Interface mutations in a minibinder against a PIN family toxin

The target is a putative PIN family toxin from a toxin-antitoxin system of Gammaproteobacteria. Its site is a mostly helical surface bordered by loops, with both hydrophobic and charged side chains.

Target sequence: MAIKVVVDTNVLVAGLIGGKGPNREILRRCLEGELQPCVGNALYMEYQDLLNRENIQALCKQTSVTLMEFLDGFAQVCTPVDARYLWRPNLTDEADNHVVELAIAAGATYIITNNVNDFARAELKHLGYEVITPEQILRLLRA

Starting 81-residue minibinder: MTEEEFKKLKKIVKELLKEIEKSDDPSYIRYLVFQVRNIGKRVLSSEEASEETRKEIKKLLKKADKYKVSIEELKEFLKKN

Structure prediction before any mutation:
Amino acid sequence: MAIKVVVDTNVLVAGLIGGKGPNREILRRCLEGELQPCVGNALYMEYQDLLNRENIQALCKQTSVTLMEFLDGFAQVCTPVDARYLWRPNLTDEADNHVVELAIAAGATYIITNNVNDFARAELKHLGYEVITPEQILRLLRA
Amino acid sequence: MTEEEFKKLKKIVKELLKEIEKSDDPSYIRYLVFQVRNIGKRVLSSEEASEETRKEIKKLLKKADKYKVSIEELKEFLKKN
Repeated sequence: MAIKVVVDTNVLVAGLIGGKGPNREILRRCLEGELQPCVGNALYMEYQDLLNRENIQALCKQTSVTLMEFLDGFAQVCTPVDARYLWRPNLTDEADNHVVELAIAAGATYIITNNVNDFARAELKHLGYEVITPEQILRLLRA
Repeated sequence: MTEEEFKKLKKIVKELLKEIEKSDDPSYIRYLVFQVRNIGKRVLSSEEASEETRKEIKKLLKKADKYKVSIEELKEFLKKN
């Protein structure tokens, strides 16, 4: 059974900027089905917004077209999560916690992020997921 | 989910496909295609959806097939780049 995860935007972007490394390996394992990434409206819009930025495209050394094709494929393998989806992308006013809300709604085991401290709020404990870095989860998968 | 809710989702998919045809903005079109696929996957994965609903959703999803991307090509992209 594939491990259900939420991939934070910094992992997606870092995996596309750099060469080989833990972030890119997370993306590869998602495409191969070992990790089951979940996505909702807010997270998808963040992915798209970041990959449309000229400085991100320059860092990736890729065109907007190439990065958007990657996002399309990544979204194709994602489990869509948003039981209350409505056609309102402009009305999403999610705070920084939309990743947490997605993980809860999806029943995800992990939120994979390079910024673990962003999720270290006391009122979010015991929500059924663990916050983990790409390197940490890859160590778990080797064991 | 009820058949009434499936009919609402089907109507939303039709509206999204119409908006895709109207738009010149590639980023907006990508978002709309993502939504069409999201809703379609939800309907098709539901055991409660009728065969008629499934057929109608599959027909609507075929209209988005021209935006489909090869996962194998993306795997090669990650290896190469």

The binder meets the site through helix 2, helix 4 and nearby loops. All structures, and every verdict on binding, are computed rather than measured. Each step mutates the reference, the best design so far, and is compared with it.

Step 1 introduces L74Y and L78M, and predicted binding is reduced. In helix 4 of the reference, Leu74 lies against target Phe70 and Gly73, and Leu78 among target Arg24, Leu27, Arg28 and Phe70. The variant cannot be placed reliably, but tyrosine may be too bulky for such closely apposed helices.

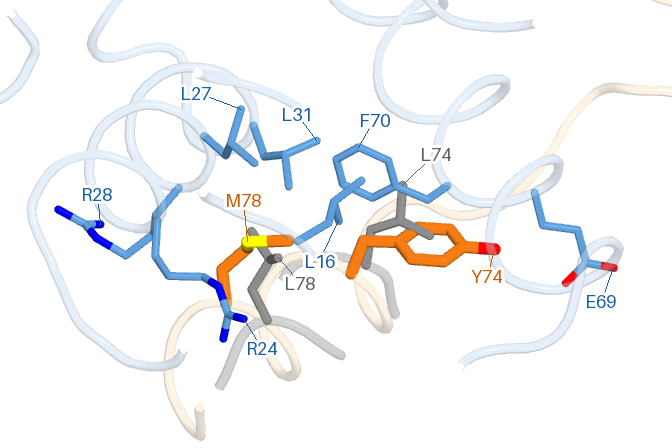
L74Y and L78M near target Leu27, Leu31 and Phe70, with old side chains gray, new ones orange and target residues blue. These views use one predicted model apiece and draw its polar contacts as dashes; the text counts only contacts that most of the models share.

With E19D and L78F, step 2 underperforms in silico. Binder Glu19, in helix 1, has no stable target contact, so a poor fit of the rigid ring in place of Leu78 is the likelier cause. No dependable pose is available to confirm this.

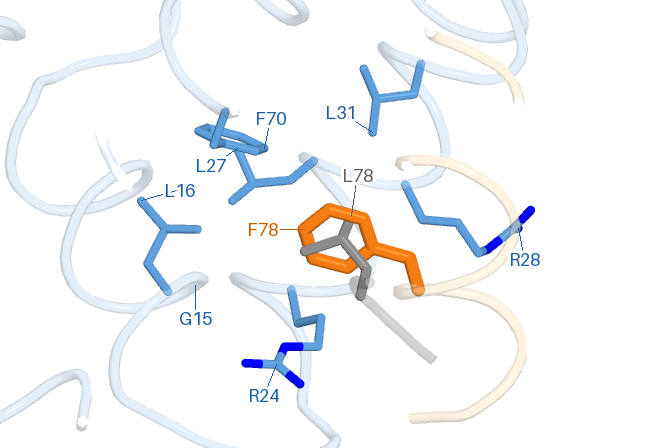
L78F among target Arg24, Leu27, Arg28 and Phe70.

Step 3 makes R30W and L32A in helix 2, and the modelled interaction gets weaker. Tryptophan keeps contact with target Tyr44 and Met68 but gives up the salt bridge to target Asp72, plausibly the decisive loss. Binder position 32 has no lasting target contact in either design.

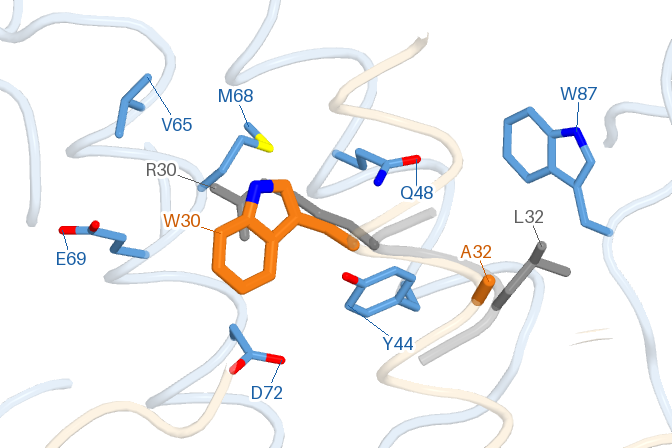
R30W and L32A with target Tyr44, Met68, Glu69 and Asp72.

After L16M and F34N in step 4, predicted affinity is far lower, and the binder's placement becomes uncertain. Binder Leu16, in helix 1, lies outside the interface, whereas Phe34, in helix 2, sits against target Val39, Tyr44 and Ala75. A small polar amide is probably a poor substitute on this hydrophobic patch.

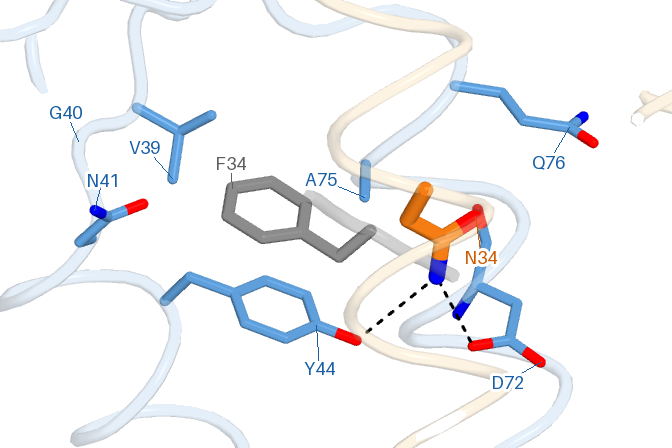
F34N beside target Val39, Tyr44 and Ala75.

N38Q and K68Y raise predicted affinity in step 5, giving a new reference. In helix 2, the longer Gln38 still touches target Pro80 and adds a hydrogen bond to the backbone of target Val39. In the loop before helix 4, Tyr68 rests against target Gln76, which lysine only grazes. Either change could account for the gain.

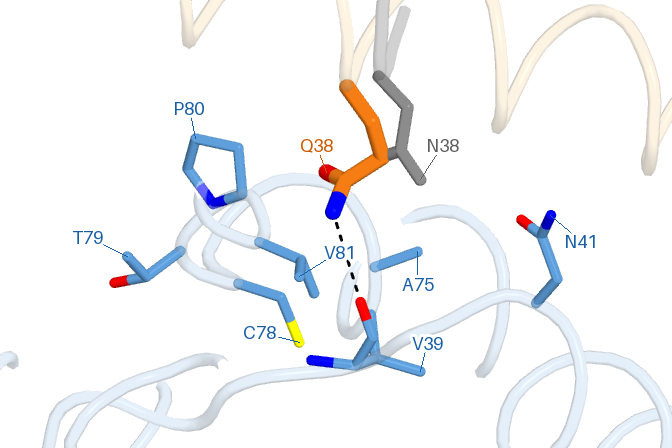
N38Q with target Val39, Asn41 and Pro80.

Step 6 pairs R42V with F77L and weakens the modelled interaction. In helix 2, Arg42 spans target Pro80, Asp82 and Ala83, while valine reaches only Ala83. In helix 4, leucine keeps target Thr66 but loses the ring's contacts with target Gln62 and Phe70. New contacts with target Trp87 apparently do not compensate for the smaller side chains.

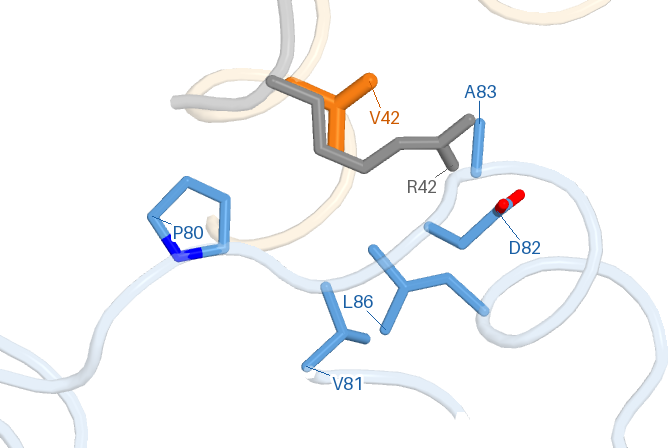
R42V near target Pro80, Asp82 and Ala83.

In step 7, S27N and F34A sharply reduce predicted binding. Binder Ser27, in helix 2, makes a backbone hydrogen bond to target Gln48, whose fate is unclear because the variant has no well-defined binding mode. Removing the Phe34 ring from target Val39 and Tyr44 is the likelier cause, as in step 4.

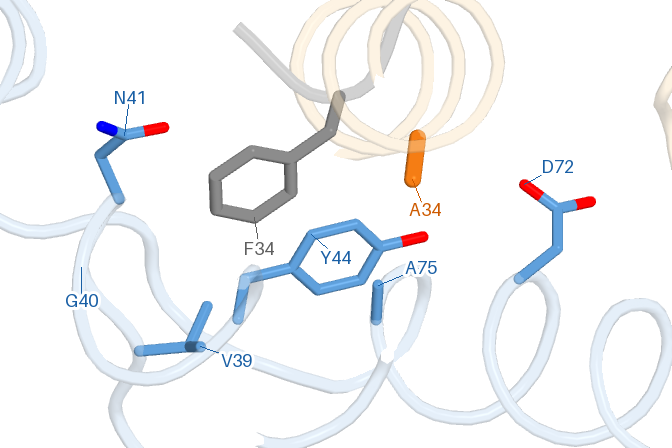
F34A with target Val39, Gly40, Tyr44 and Ala75.

R30H and Q38L, in step 8, underperform by a wide margin in silico. Histidine, shorter and mostly neutral, replaces the salt bridge to target Asp72 with a hydrogen bond. Leucine touches target Pro80 and Ala83 but cannot form glutamine's hydrogen bond to target Val39. Both losses may contribute.

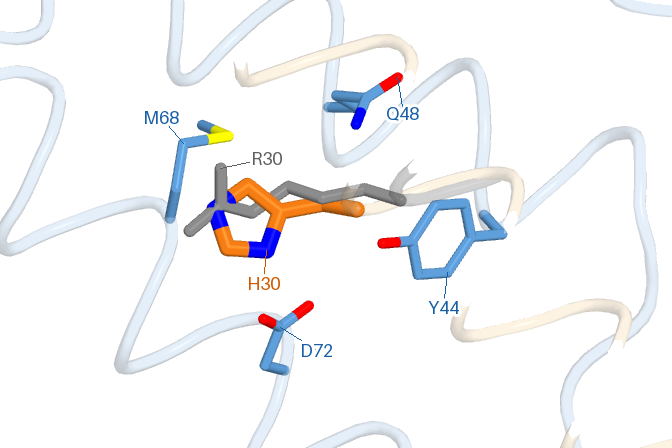
R30H with target Tyr44, Met68 and Asp72.

Step 9 combines R42L, I71P and L74A; predicted binding is improved, and all three enter the reference. At the start of helix 4, where proline is generally well tolerated, Pro71 touches target Gln76 and Val77 in place of isoleucine's contacts with Leu31, Gly73 and Val77. Binder Ala74 retains contact with target Leu31, Phe70 and Gly73, so smaller residues may let the helix settle closer. Binder Leu42 keeps target Ala83, much as valine does in step 6, hinting that F77L is the costlier mutation there.

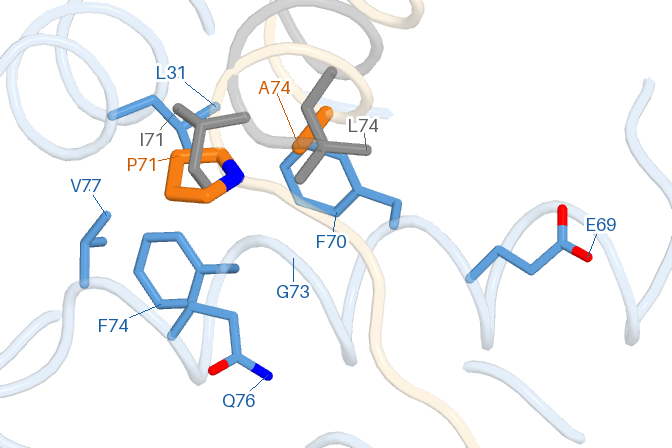
I71P and L74A against target Leu31, Phe70, Gly73, Gln76 and Val77.

With E5R, L32Q and Y68L in step 10, the modelled interaction gets much weaker. Binder Arg5, in helix 1, only brushes target Trp87, position 32 stays off the interface, and leucine meets target Gln76 as tyrosine does. These contacts do not explain the size of the drop, although helix 2 also loses packing against target Asn41 and the hydrogen bond to target Val39.

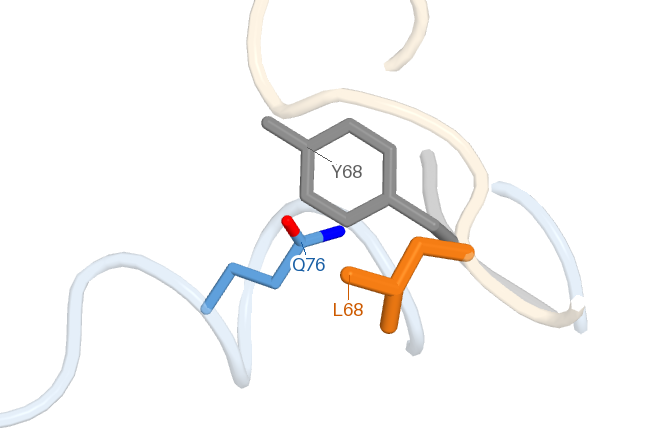
Y68L beside target Gln76.

Step 11 introduces L16V and Y68D, and predicted affinity is lower. Binder position 16 remains without a lasting target contact, while aspartate exchanges packing against target Gln76 for a hydrogen bond. The broad ring may be worth more than that bond, and a negative charge may be unwelcome near target Asp72.

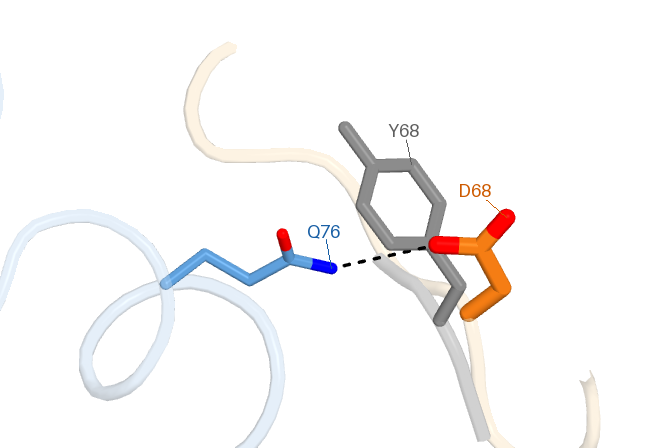
Y68D beside target Gln76.

F34W and Y67N greatly reduce predicted binding in step 12. Tryptophan keeps target Val39 and Tyr44 and reaches Ala75 and Leu86, but loses Gly40. Nearby, binder Gln38 and Lys41 each lose a hydrogen bond to the target backbone, suggesting that the larger ring displaces helix 2. Binder loop position 67 only grazes target Asp72 with either residue.

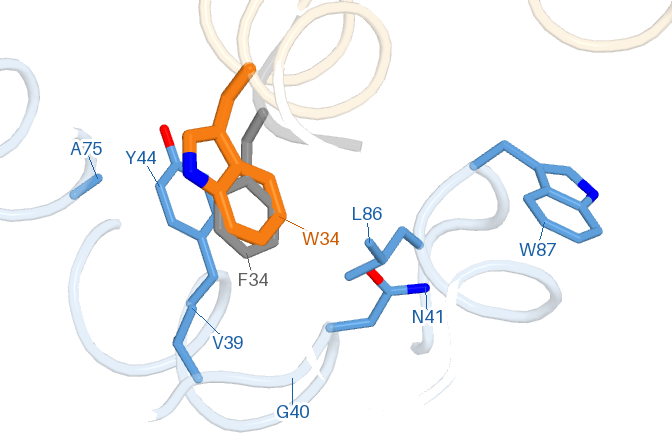
F34W among target Val39, Gly40, Tyr44, Ala75 and Leu86.

In step 13, Y31H and F34I give a far lower predicted affinity. In helix 2 of the reference, Tyr31 covers target Asn41, Tyr44 and Met45, sharing Tyr44 with binder Phe34. The variant yields no trustworthy complex, but a smaller, more polar ring and a branched aliphatic chain plausibly break up this aromatic cluster.

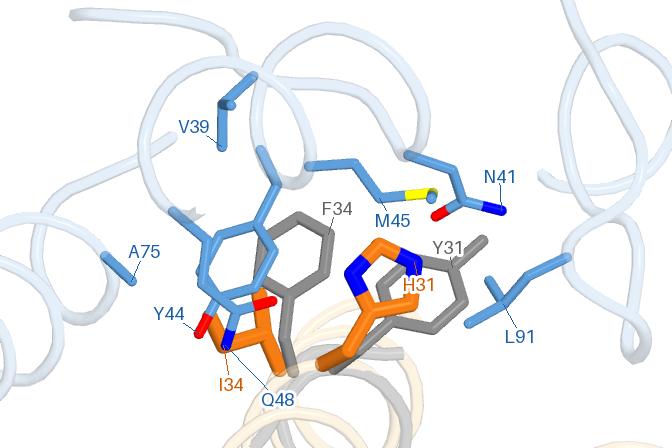
Y31H and F34I laid onto the reference pose, with target Val39, Asn41, Tyr44 and Met45.

Step 14, with S27R and K75L, outperforms the reference in silico and replaces it. Binder Arg27 keeps the backbone hydrogen bond to target Gln48, trades serine's hydrogen bond to target Asn52 for packing, and gains a salt bridge to target Asp49. In helix 4, Leu75 gives up lysine's salt bridge to target Glu32 but lies against target Arg28 as well as Leu31 and Glu32. The new charge pair, the wider packing or both may be responsible.

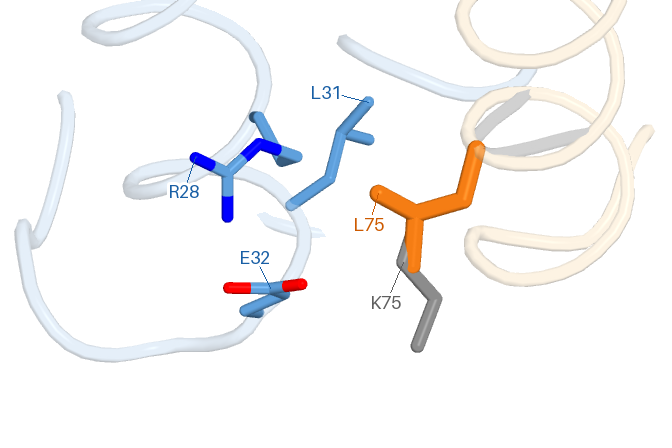
K75L with target Arg28, Leu31 and Glu32.

When step 15 makes F34W and L75D, the modelled interaction gets far weaker, and no reliable pose emerges. Tryptophan may again crowd the patch at target Val39, Gly40 and Tyr44. Aspartate would also replace leucine's packing with a negative charge beside target Glu32.

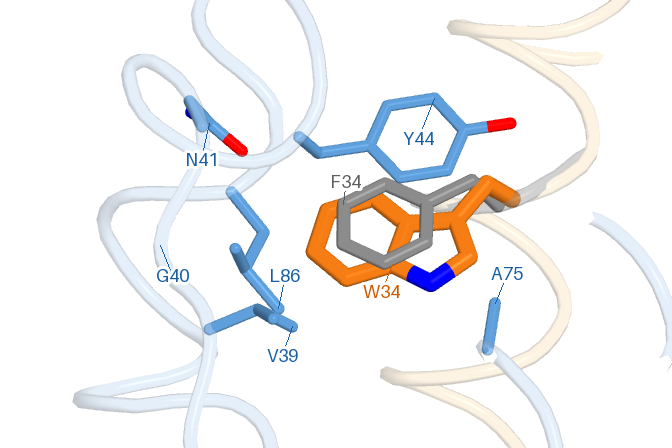
F34W near target Val39, Gly40 and Tyr44.

A74K and L78M, in step 16, strongly reduce predicted binding. The bound arrangement is uncertain, but a long, charged lysine seems ill suited to alanine's place against target Leu31, Phe70 and Gly73. Methionine may also fit less well than leucine between target Leu27 and Phe70.

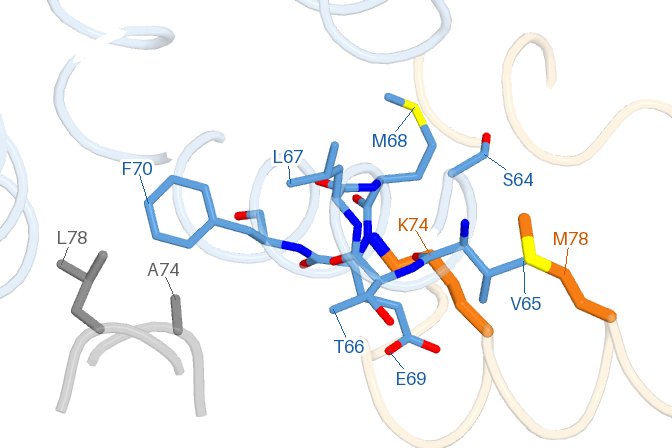
A74K and L78M laid onto the reference pose, with target Thr66, Glu69 and Phe70.

Step 17 combines Q35N, P71K and A74G, and predicted affinity is much lower. In helix 2, Asn35 hydrogen-bonds to target Asn41, which glutamine simply rests against. Lysine keeps target Val77 but loses Gln76, and glycine scarcely reaches target Leu31 and Phe70. Lost packing and glycine's flexibility probably loosen helix 4.

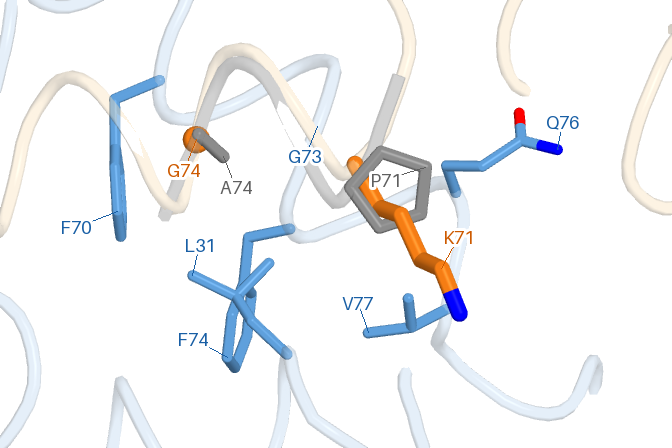
P71K and A74G with target Leu31, Phe70, Gln76 and Val77.

The best design is that of step 14, which carries S27R, N38Q, R42L, K68Y, I71P, L74A and K75L. It far outperforms the starting design in silico, and its interface is predicted with confidence.

Final sequence: MTEEEFKKLKKIVKELLKEIEKSDDPRYIRYLVFQVRQIGKLVLSSEEASEETRKEIKKLLKKADKYYVSPEEALEFLKKN

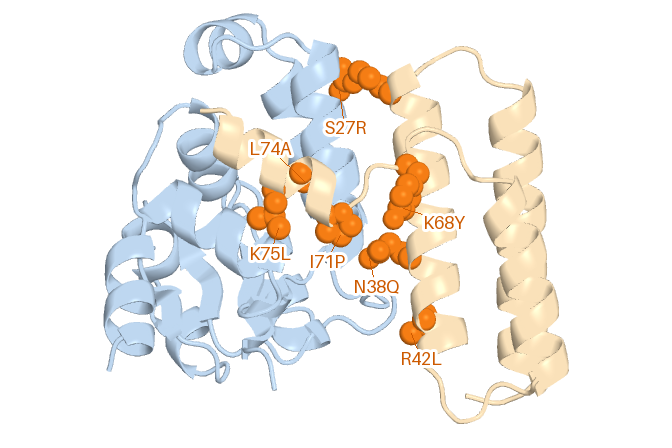
The final complex, with the target pale blue, the binder pale orange and side chains that differ from the start as orange spheres.

The predictions favor a binder that covers two hydrophobic patches and pairs with nearby acidic residues, although single-position preferences are inferences because no mutation is tested alone. On helix 2, they favor Tyr31 and Phe34 around target Tyr44, with arginines at 27 and 30 facing target Asp49 and Asp72. Binder Gln38, Lys41 and Leu42 lie against target Pro80, with the lysine also hydrogen-bonding to the target backbone. In the loop, an aromatic residue at 68 suits target Gln76.

On helix 4, the predictions favor compact Pro71 and Ala74 near target Val77 and Gly73, with hydrophobic Leu75, Phe77 and Leu78 over the surface around target Leu31 and Phe70. They disfavor designs that replace binder Phe34 with anything tried, larger or smaller, remove the charge at 30, or exchange Tyr68 or Leu78. Tyrosine, lysine or glycine at 74 and aspartate at 75 likewise appear only in designs with lower predicted affinity.